# Designing an antibody against congerin-1

An aspartate sits in a strand on one face of congerin-1, a negative charge amid aromatic and aliphatic neighbours. This protein, a galectin from the conger eel, is our target, and the binder is an antibody Fv.

Target sequence: SGGLQVKNFDFTVGKFLTVGGFINNSPQRFSVNVGESMNSLSLHLDHRFNYGADQNTIVMNSTLKGDNGWETEQRSTNFTLSAGQYFEITLSYDINKFYIDILDGPNLEFPNRYSKEFLPFLSLAGDARLTLVKE

Starting design: VH: QVQLQQPGAELVKPGASVKLSCKASGYTLGRNSTHWVKQRPGRGLEWIGRIYEEVDLVKYNEKFKSKATLTVDKPSSTAYMQLSSLTSEDSAVYYCARYESLIWRSFSYWGQGTTVTVSS VL: QAVVTQESALTTSPGETVTLTCRSSTGAVTTSNRVNWVQEKPDHLFTGLIGGTSYRNPGVPARFSGSLIGNKAALTITGAQTEDEAIYFCALRYGAYLVFGGGTKLTVL

The predicted pose of the binder on its target:
Amino acid sequence: SGGLQVKNFDFTVGKFLTVGGFINNSPQRFSVNVGESMNSLSLHLDHRFNYGADQNTIVMNSTLKGDNGWETEQRSTNFTLSAGQYFEITLSYDINKFYIDILDGPNLEFPNRYSKEFLPFLSLAGDARLTLVKE
Amino acid sequence: QVQLQQPGAELVKPGASVKLSCKASGYTLGRNSTHWVKQRPGRGLEWIGRIYEEVDLVKYNEKFKSKATLTVDKPSSTAYMQLSSLTSEDSAVYYCARYESLIWRSFSYWGQGTTVTVSS
Amino acid sequence: QAVVTQESALTTSPGETVTLTCRSSTGAVTTSNRVNWVQEKPDHLFTGLIGGTSYRNPGVPARFSGSLIGNKAALTITGAQTEDEAIYFCALRYGAYLVFGGGTKLTVL
Repeated sequence: SGGLQVKNFDFTVGKFLTVGGFINNSPQRFSVNVGESMNSLSLHLDHRFNYGADQNTIVMNSTLKGDNGWETEQRSTNFTLSAGQYFEITLSYDINKFYIDILDGPNLEFPNRYSKEFLPFLSLAGDARLTLVKE
Repeated sequence: QVQLQQPGAELVKPGASVKLSCKASGYTLGRNSTHWVKQRPGRGLEWIGRIYEEVDLVKYNEKFKSKATLTVDKPSSTAYMQLSSLTSEDSAVYYCARYESLIWRSFSYWGQGTTVTVSS
Repeated sequence: QAVVTQESALTTSPGETVTLTCRSSTGAVTTSNRVNWVQEKPDHLFTGLIGGTSYRNPGVPARFSGSLIGNKAALTITGAQTEDEAIYFCALRYGAYLVFGGGTKLTVL
């Protein structure tokens, strides 16, 4: 799918990755994704403002087979992002978990289901614009 | 060493405004935030607000939205808080504090405070 | 609005272990509250001790530790020293909003 992609990223266990930018004025959803490729995502972090039946919900998942291989979702309704506003999300991980820090928002965790120790692929998809990427 | 320098005292008249400064040295501005805190005897600490310097993003305690204005001057590494329409209730010690928003999420450095006295 | 509650005063002796607590009126304290502990010594001298629940700031002695215990945040001083006599504030984040507790006066006799 569309959106910004960054490859050959040095995102290893114990490092921090910060992404930031601005949410569109009438957003439905946007996601931040890390993994080995667009079809092998260890963390799909999807912020749903108004998407299908979901309103103001964070949906997290992983896949090894792109859209044909989504695992079981984990969800949070502790949603603090707003249309048109600046966002900033910091990620780190170990062999067991991802740690997600949302600026002015919650801390979330998500299992590192595939036990990857090196995640060279980053993408942002959907209704936000990326202006900051820092390792 | 990181230091936050604040003037020691300000004497002001009711109805006036005052602009308090907080000059940082020993670090660069970035993804950190500067917080402002009010202390009155017997009242503990009250959080006034913070400015996230990367994108000039400000958040205020609702109690202080119409009282305080937070700004930053990046070339001089100085954060400012302007207090408007001063009354005796504004007499207090005002601190700036550095908050690291990434890994630590901590108030790592504090200024020594500026004592504001609103005299009649 | 959220109210953050701390013991008003505690007394300990040098060498003892003491635990200060920090309770939220809205429910259990979690990592999302990004608990901070700040020490105030005479003449308004403030020092940040702990941030992000358990991260000890650089230069802070190892006897200070932060944790979550039950539904509260806790600051534990293992082997208290006379210079630890001070007022200790916790601060809890609620989204972008920050609320300080009333402070605990620790006396070391």

All structures and binding outcomes here are computational estimates, and none has been measured. Numbering is sequential along each chain, without an antibody scheme. Antibody residues are labelled heavy or light, and the rest belong to the target.

In the starting model, light Arg34 forms a salt bridge with that aspartate, Asp101, while heavy Arg50 and light Arg93 pair with Asp104 in a nearby loop. Heavy Tyr52 lies against Tyr86, Glu88 and Leu103. Each variant is built on the template, the best design so far.

## 1. Substitutions in CDR-H3, L1 and L3

With heavy leucine 102 to isoleucine, heavy tryptophan 104 to phenylalanine, light threonine 31 to serine and light glycine 95 to tyrosine, the binder is predicted to hold the target more firmly. This becomes the template.

Heavy Leu102 only grazes Thr18, Glu88 and Thr90, whereas isoleucine rests against Thr18 and Lys134. Light Tyr95 reaches Asn78, Thr80 and Gly105, hydrogen bonding to Asn78. Light Ser31 keeps a backbone bond to Asn107, and neither aromatic at heavy 104 makes lasting contact. The added packing may outweigh the salt bridges lost by heavy Arg105 and light Arg93, but no single substitution can take credit.

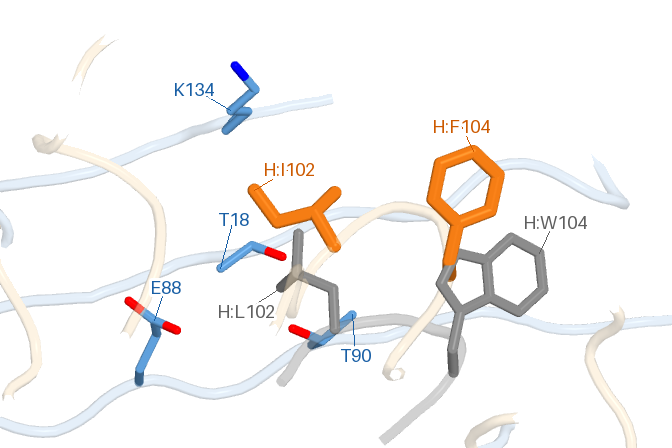
Heavy leucine 102 to isoleucine and tryptophan 104 to phenylalanine, with old side chains gray, new ones orange, and target Thr18, Glu88, Thr90 and Lys134 blue. Only one of the repeated predictions is pictured each time, with dashes for its possible hydrogen bonds; a bond that most other predictions lack is treated as absent in the text.

## 2. A charge reversal and light-chain substitutions

The variant with heavy arginine 105 to glutamate, light serine 32 to alanine, light tyrosine 95 to asparagine and light alanine 96 to threonine is predicted to perform far worse than the template.

In the template, these residues meet Phe16 and the surface around Asn78 and Asp104 to Asn107. The variant cannot be placed reliably, so its contacts are unknown. Glutamate may be unwelcome on this acidic face.

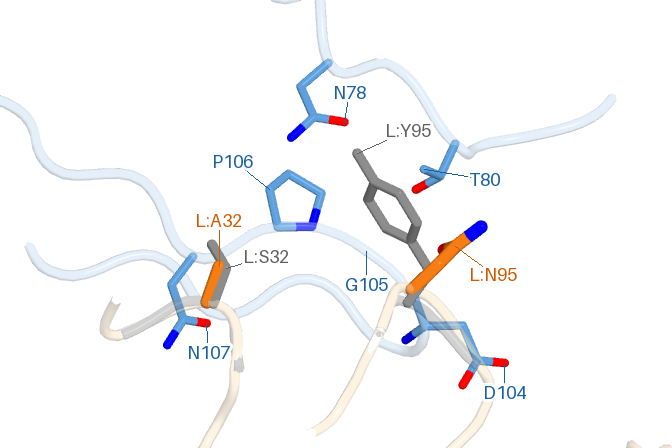
Light tyrosine 95 to asparagine and serine 32 to alanine, overlaid on the template's pose near target Asn78, Thr80, Pro106 and Asn107.

## 3. An aromatic in CDR-H2

In the model, heavy leucine 57 to phenylalanine seems strongly unfavorable to binding.

The leucine leans on Tyr86. A larger, rigid ring may not fit there, though no dependable arrangement of the complex emerges to confirm this.

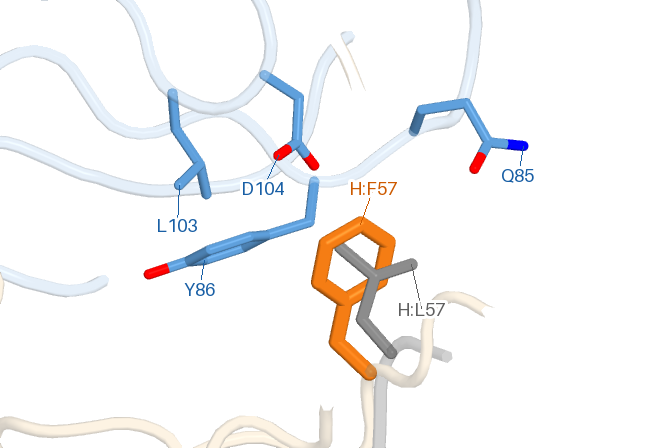
Heavy leucine 57 to phenylalanine, with target Gln85, Tyr86, Leu103 and Asp104.

## 4. Rearranging aromatics on both chains

The form with heavy tyrosine 52 to tryptophan, heavy arginine 105 to phenylalanine, light tyrosine 55 to arginine and light tyrosine 95 to serine is computed to perform far worse than the template.

Heavy Trp52 still meets Leu103, heavy 105 trades Phe16 for Asp101, and light Arg55 in CDR-L2 just reaches Phe16. Light Ser95 bonds to the Asp104 backbone but gives up the tyrosine's packing. Any of these could contribute.

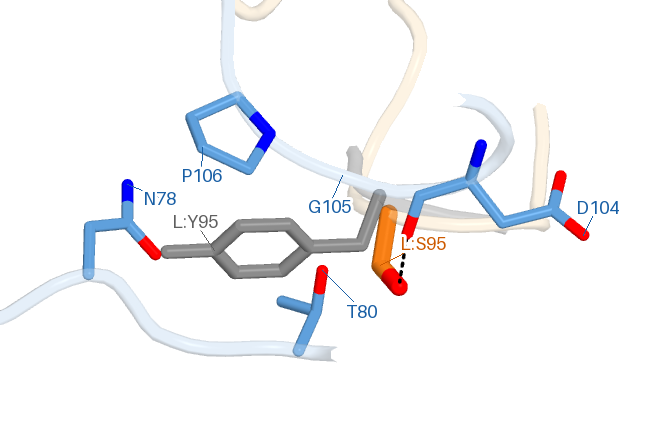
Light tyrosine 95 to serine, with target Asn78, Thr80, Asp104 and Gly105.

## 5. Charges in CDR-H1 and L1

With heavy threonine 34 to aspartate and light arginine 34 to glutamine, the binder is predicted to hold the target much less firmly.

Light Arg34 pairs with Asp101 and hydrogen bonds to Asn107 and the backbones of Ile102 and Gly105. Shorter, neutral glutamine keeps only Asn107. The antibody shifts, and light Ser31 and Ser32 lose their bonds to Asn107. Heavy 34 has no stable contact either way, making the arginine's loss the likelier cause.

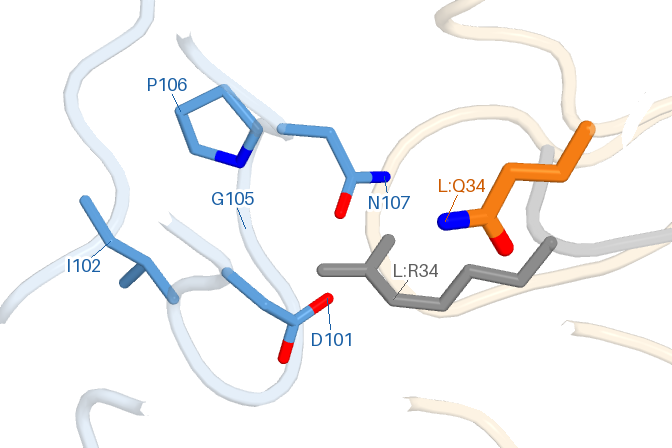
Light arginine 34 to glutamine, with target Asp101, Ile102, Gly105 and Asn107.

## 6. A leucine in CDR-L1

The light serine 32 to leucine variant is expected to perform far worse than the template.

The serine tucks against Pro106 and hydrogen bonds to the Asn107 backbone. Leucine lacks the hydroxyl and needs more room. Either could matter, but the model offers no trustworthy placement.

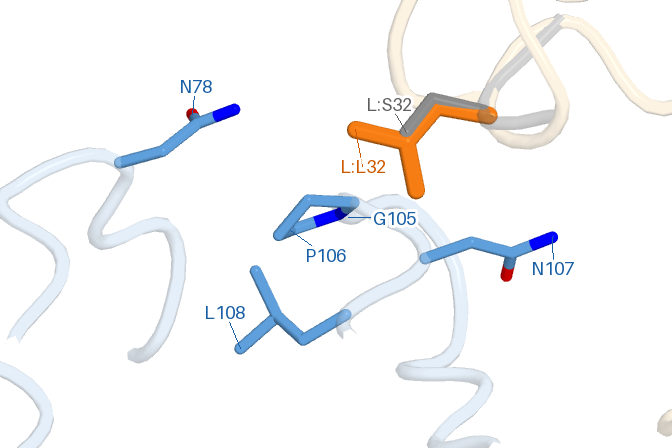
Light serine 32 to leucine, overlaid on the template's pose near target Pro106, Asn107 and Leu108.

## 7. Substitutions across four loops

Together, heavy tyrosine 52 to lysine, heavy isoleucine 103 to leucine, light serine 31 to leucine and light tyrosine 95 to glycine seem unfavorable to predicted binding.

Heavy Lys52 gains a salt bridge to Glu88, heavy Leu103 meets Phe16, and heavy Arg105 pairs with Asp101 again. Light Leu31 retains its backbone bond, while light Gly95 surrenders the tyrosine's contacts. Extra salt bridges evidently do not guarantee a better design.

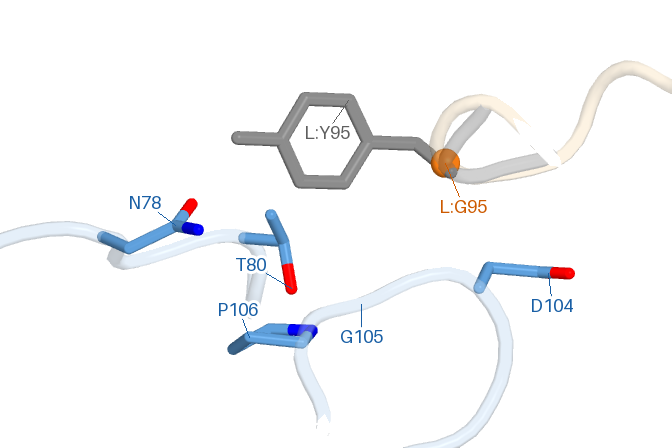
Light tyrosine 95 to glycine, with target Asn78, Thr80, Asp104 and Gly105.

## 8. A glutamine in CDR-H1

The heavy arginine 31 to glutamine form is computed to perform worse than the template.

The arginine only skims the like-charged Lys134. Glutamine settles against Leu132 and Lys134, and heavy Arg105 regains Asp101. These contacts do not explain the decline.

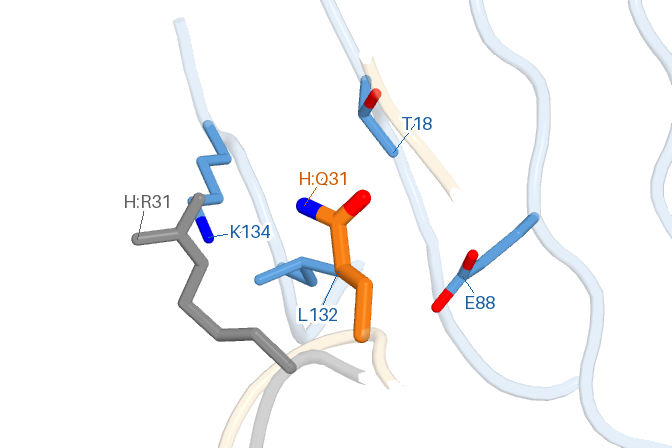
Heavy arginine 31 to glutamine, with target Thr18, Glu88, Leu132 and Lys134.

## 9. A serine in CDR-H3

With heavy phenylalanine 107 to serine, the binder is predicted to hold the target more firmly. This becomes the template.

Neither side chain engages the target, yet the antibody repositions. Heavy Ile103 now lies on Phe16, Thr90 and Leu91, and heavy Phe104 covers Tyr99, Ile100, Asp101 and Asn107, although light Arg34 loses its bonds to the target backbone. Removing the ring may let CDR-H3 settle onto the strands.

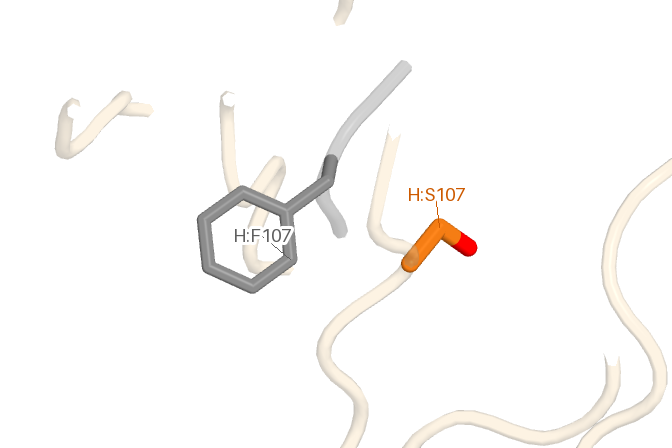
Heavy phenylalanine 107 to serine, with no target residue near enough to draw.

## 10. Polar side chains and a glycine

The variant with heavy phenylalanine 104 to arginine, light serine 31 to aspartate, light serine 32 to asparagine and light tyrosine 95 to glycine is predicted to perform on par with the template, which stays.

Heavy Arg104 exchanges much of the ring's packing for a salt bridge with Glu109. Light Asp31 and Asn32 preserve the bonds to Asn107, with the asparagine also meeting Pro106, while light Gly95 lets go of Thr80 and Gly105. Gains and losses may cancel.

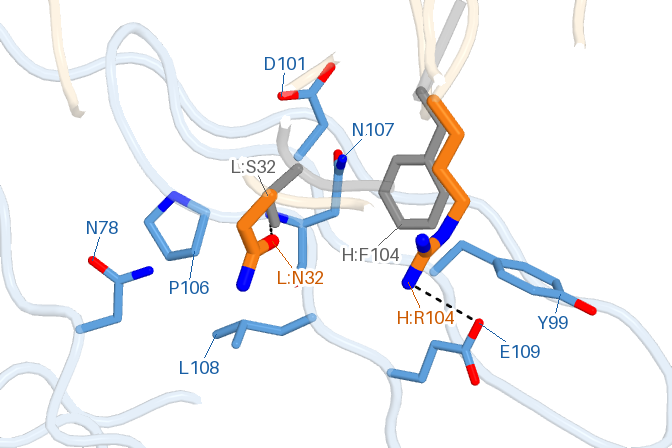
Heavy phenylalanine 104 to arginine and light serine 32 to asparagine, with target Tyr99, Asp101, Pro106, Asn107 and Glu109.

## 11. A pair in CDR-L3

Light arginine 93 to histidine with light tyrosine 95 to glycine seems favorable to modelled binding. Both enter the template.

Histidine drops the arginine's bond to the Gly105 backbone, and glycine merely brushes Thr80 and Asp104. Elsewhere, light Ser32 regains Pro106, light Arg34 bonds to the Ile102 backbone, and heavy Arg31 bonds to the Asp101 backbone. A slimmer CDR-L3 may help the other loops seat.

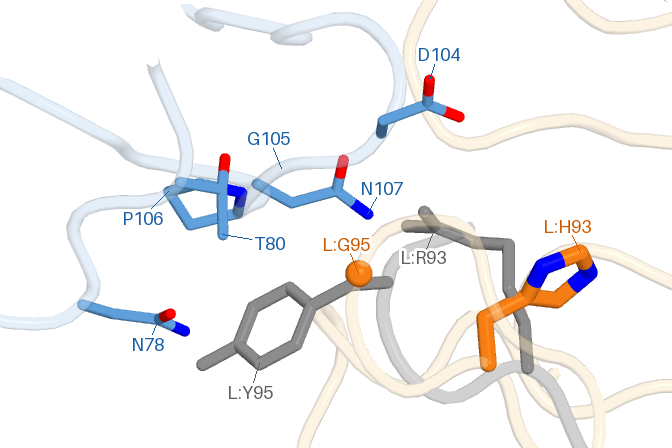
Light arginine 93 to histidine and tyrosine 95 to glycine, with target Thr80, Asp104, Gly105 and Pro106.

## 12. Alanine at light 95

The light glycine 95 to alanine form is computed to perform on a par with the template, so glycine stays.

Both residues just graze Thr80 and Asp104. The methyl group appears tolerated, even though heavy Arg31 loses its bond to the Asp101 backbone.

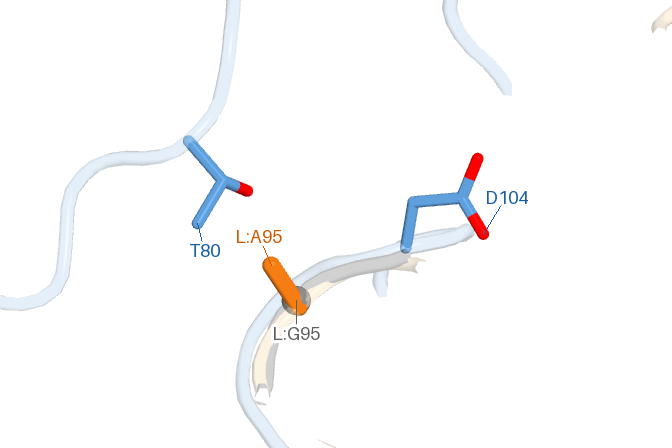
Light glycine 95 to alanine, with target Thr80 and Asp104.

## 13. Valine at light 95

With light glycine 95 to valine, the binder is predicted to hold the target less firmly.

Valine presses against Thr80, and heavy Ile103 gains contact with Asp101. Heavy Arg31 loses the same bond as with alanine, so that alone cannot explain it. Since tyrosine featured in earlier templates, valine's branching near the backbone may matter more than its size.

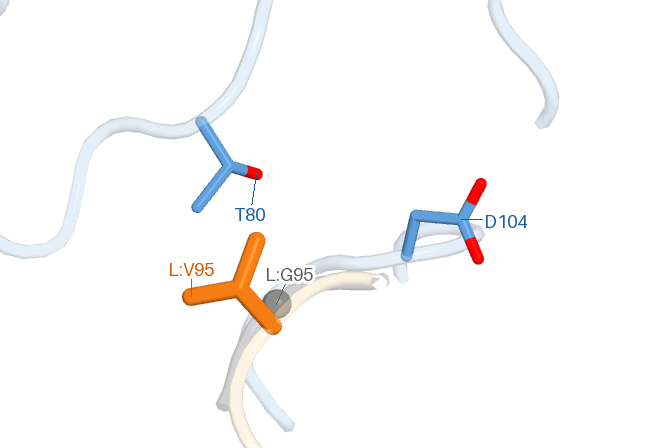
Light glycine 95 to valine, with target Thr80 and Asp104.

## 14. Rings and threonines

In the model, heavy tyrosine 52 to histidine, heavy phenylalanine 104 to threonine, light arginine 34 to threonine and light glycine 95 to phenylalanine together seem strongly unfavorable to binding.

Heavy His52 keeps the Glu88 hydrogen bond, and light Phe95 adds packing around Thr80 and Pro106. However, heavy Thr104 retains only a backbone bond to Asp101, light Thr34 loses the arginine's polar network, and the antibody shifts. Those losses probably dominate.

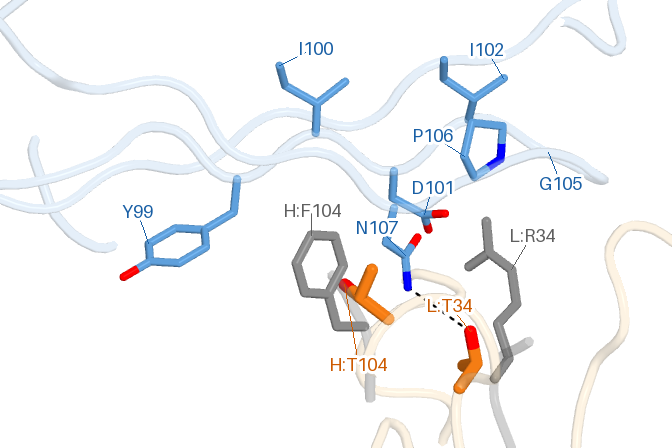
Heavy phenylalanine 104 to threonine and light arginine 34 to threonine, with target Tyr99, Asp101, Ile102, Gly105 and Asn107.

## 15. Smaller side chains in CDR-H2 and H3

The form with heavy arginine 50 to histidine and heavy phenylalanine 104 to alanine is predicted to perform worse than the template.

Heavy His50 replaces the Asp104 salt bridge with a hydrogen bond, and heavy Ala104 no longer holds the strands. Light Ala96 gains a backbone bond to Asp104, while heavy Arg31 loses its bond to the Asp101 backbone. Lost charge and lost packing may both contribute.

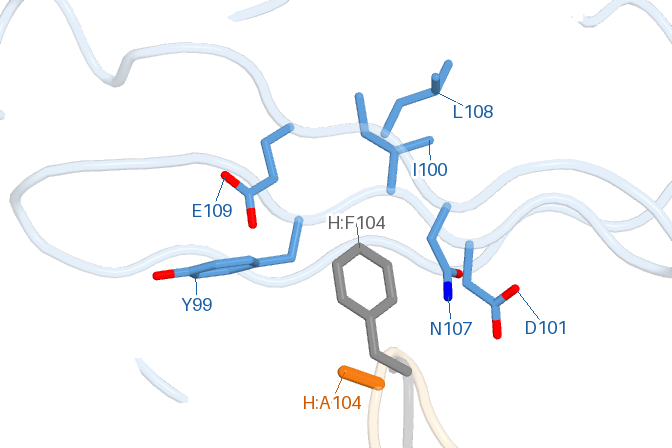
Heavy phenylalanine 104 to alanine, with target Tyr99, Ile100, Asp101, Asn107 and Glu109.

## What congerin-1 wants from a binder

The best design is variant 11, predicted to bind far better than the start, with a confidently modelled interface. It carries heavy Ile102, Phe104 and Ser107, and light Ser31 and His93.

Final design: VH: QVQLQQPGAELVKPGASVKLSCKASGYTLGRNSTHWVKQRPGRGLEWIGRIYEEVDLVKYNEKFKSKATLTVDKPSSTAYMQLSSLTSEDSAVYYCARYESIIFRSSSYWGQGTTVTVSS VL: QAVVTQESALTTSPGETVTLTCRSSTGAVTSSNRVNWVQEKPDHLFTGLIGGTSYRNPGVPARFSGSLIGNKAALTITGAQTEDEAIYFCALHYGAYLVFGGGTKLTVL

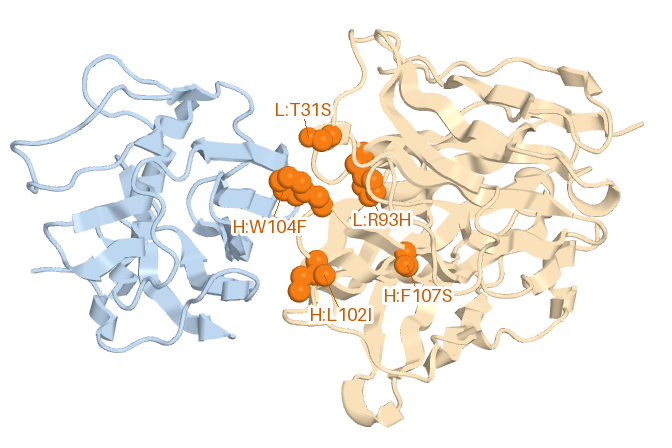
The final complex, with the target pale blue, the antibody pale orange and side chains that differ from the start as orange spheres.

The predictions favor arginines facing the target's acids: light Arg34 at Asp101, heavy Arg31 at Glu88 and Asp101, and heavy Arg50 at Asp104. They also favor hydrophobic cover, with heavy Ile102 and Ile103 on Phe16, heavy Phe104 across Tyr99 and its neighbours, and heavy Tyr52 on Tyr86 and Leu103. Arginine at heavy 104 is tolerated in one combination.

Small residues are favored in support: serine at heavy 107, glycine or alanine at light 95, and a compact hydrogen-bonding side chain at light 32. The predictions argue against phenylalanine at heavy 57, glutamine at heavy 31, leucine at light 32 and valine at light 95. Combined substitutions also suggest keeping light Arg34 and avoiding small side chains at heavy 104.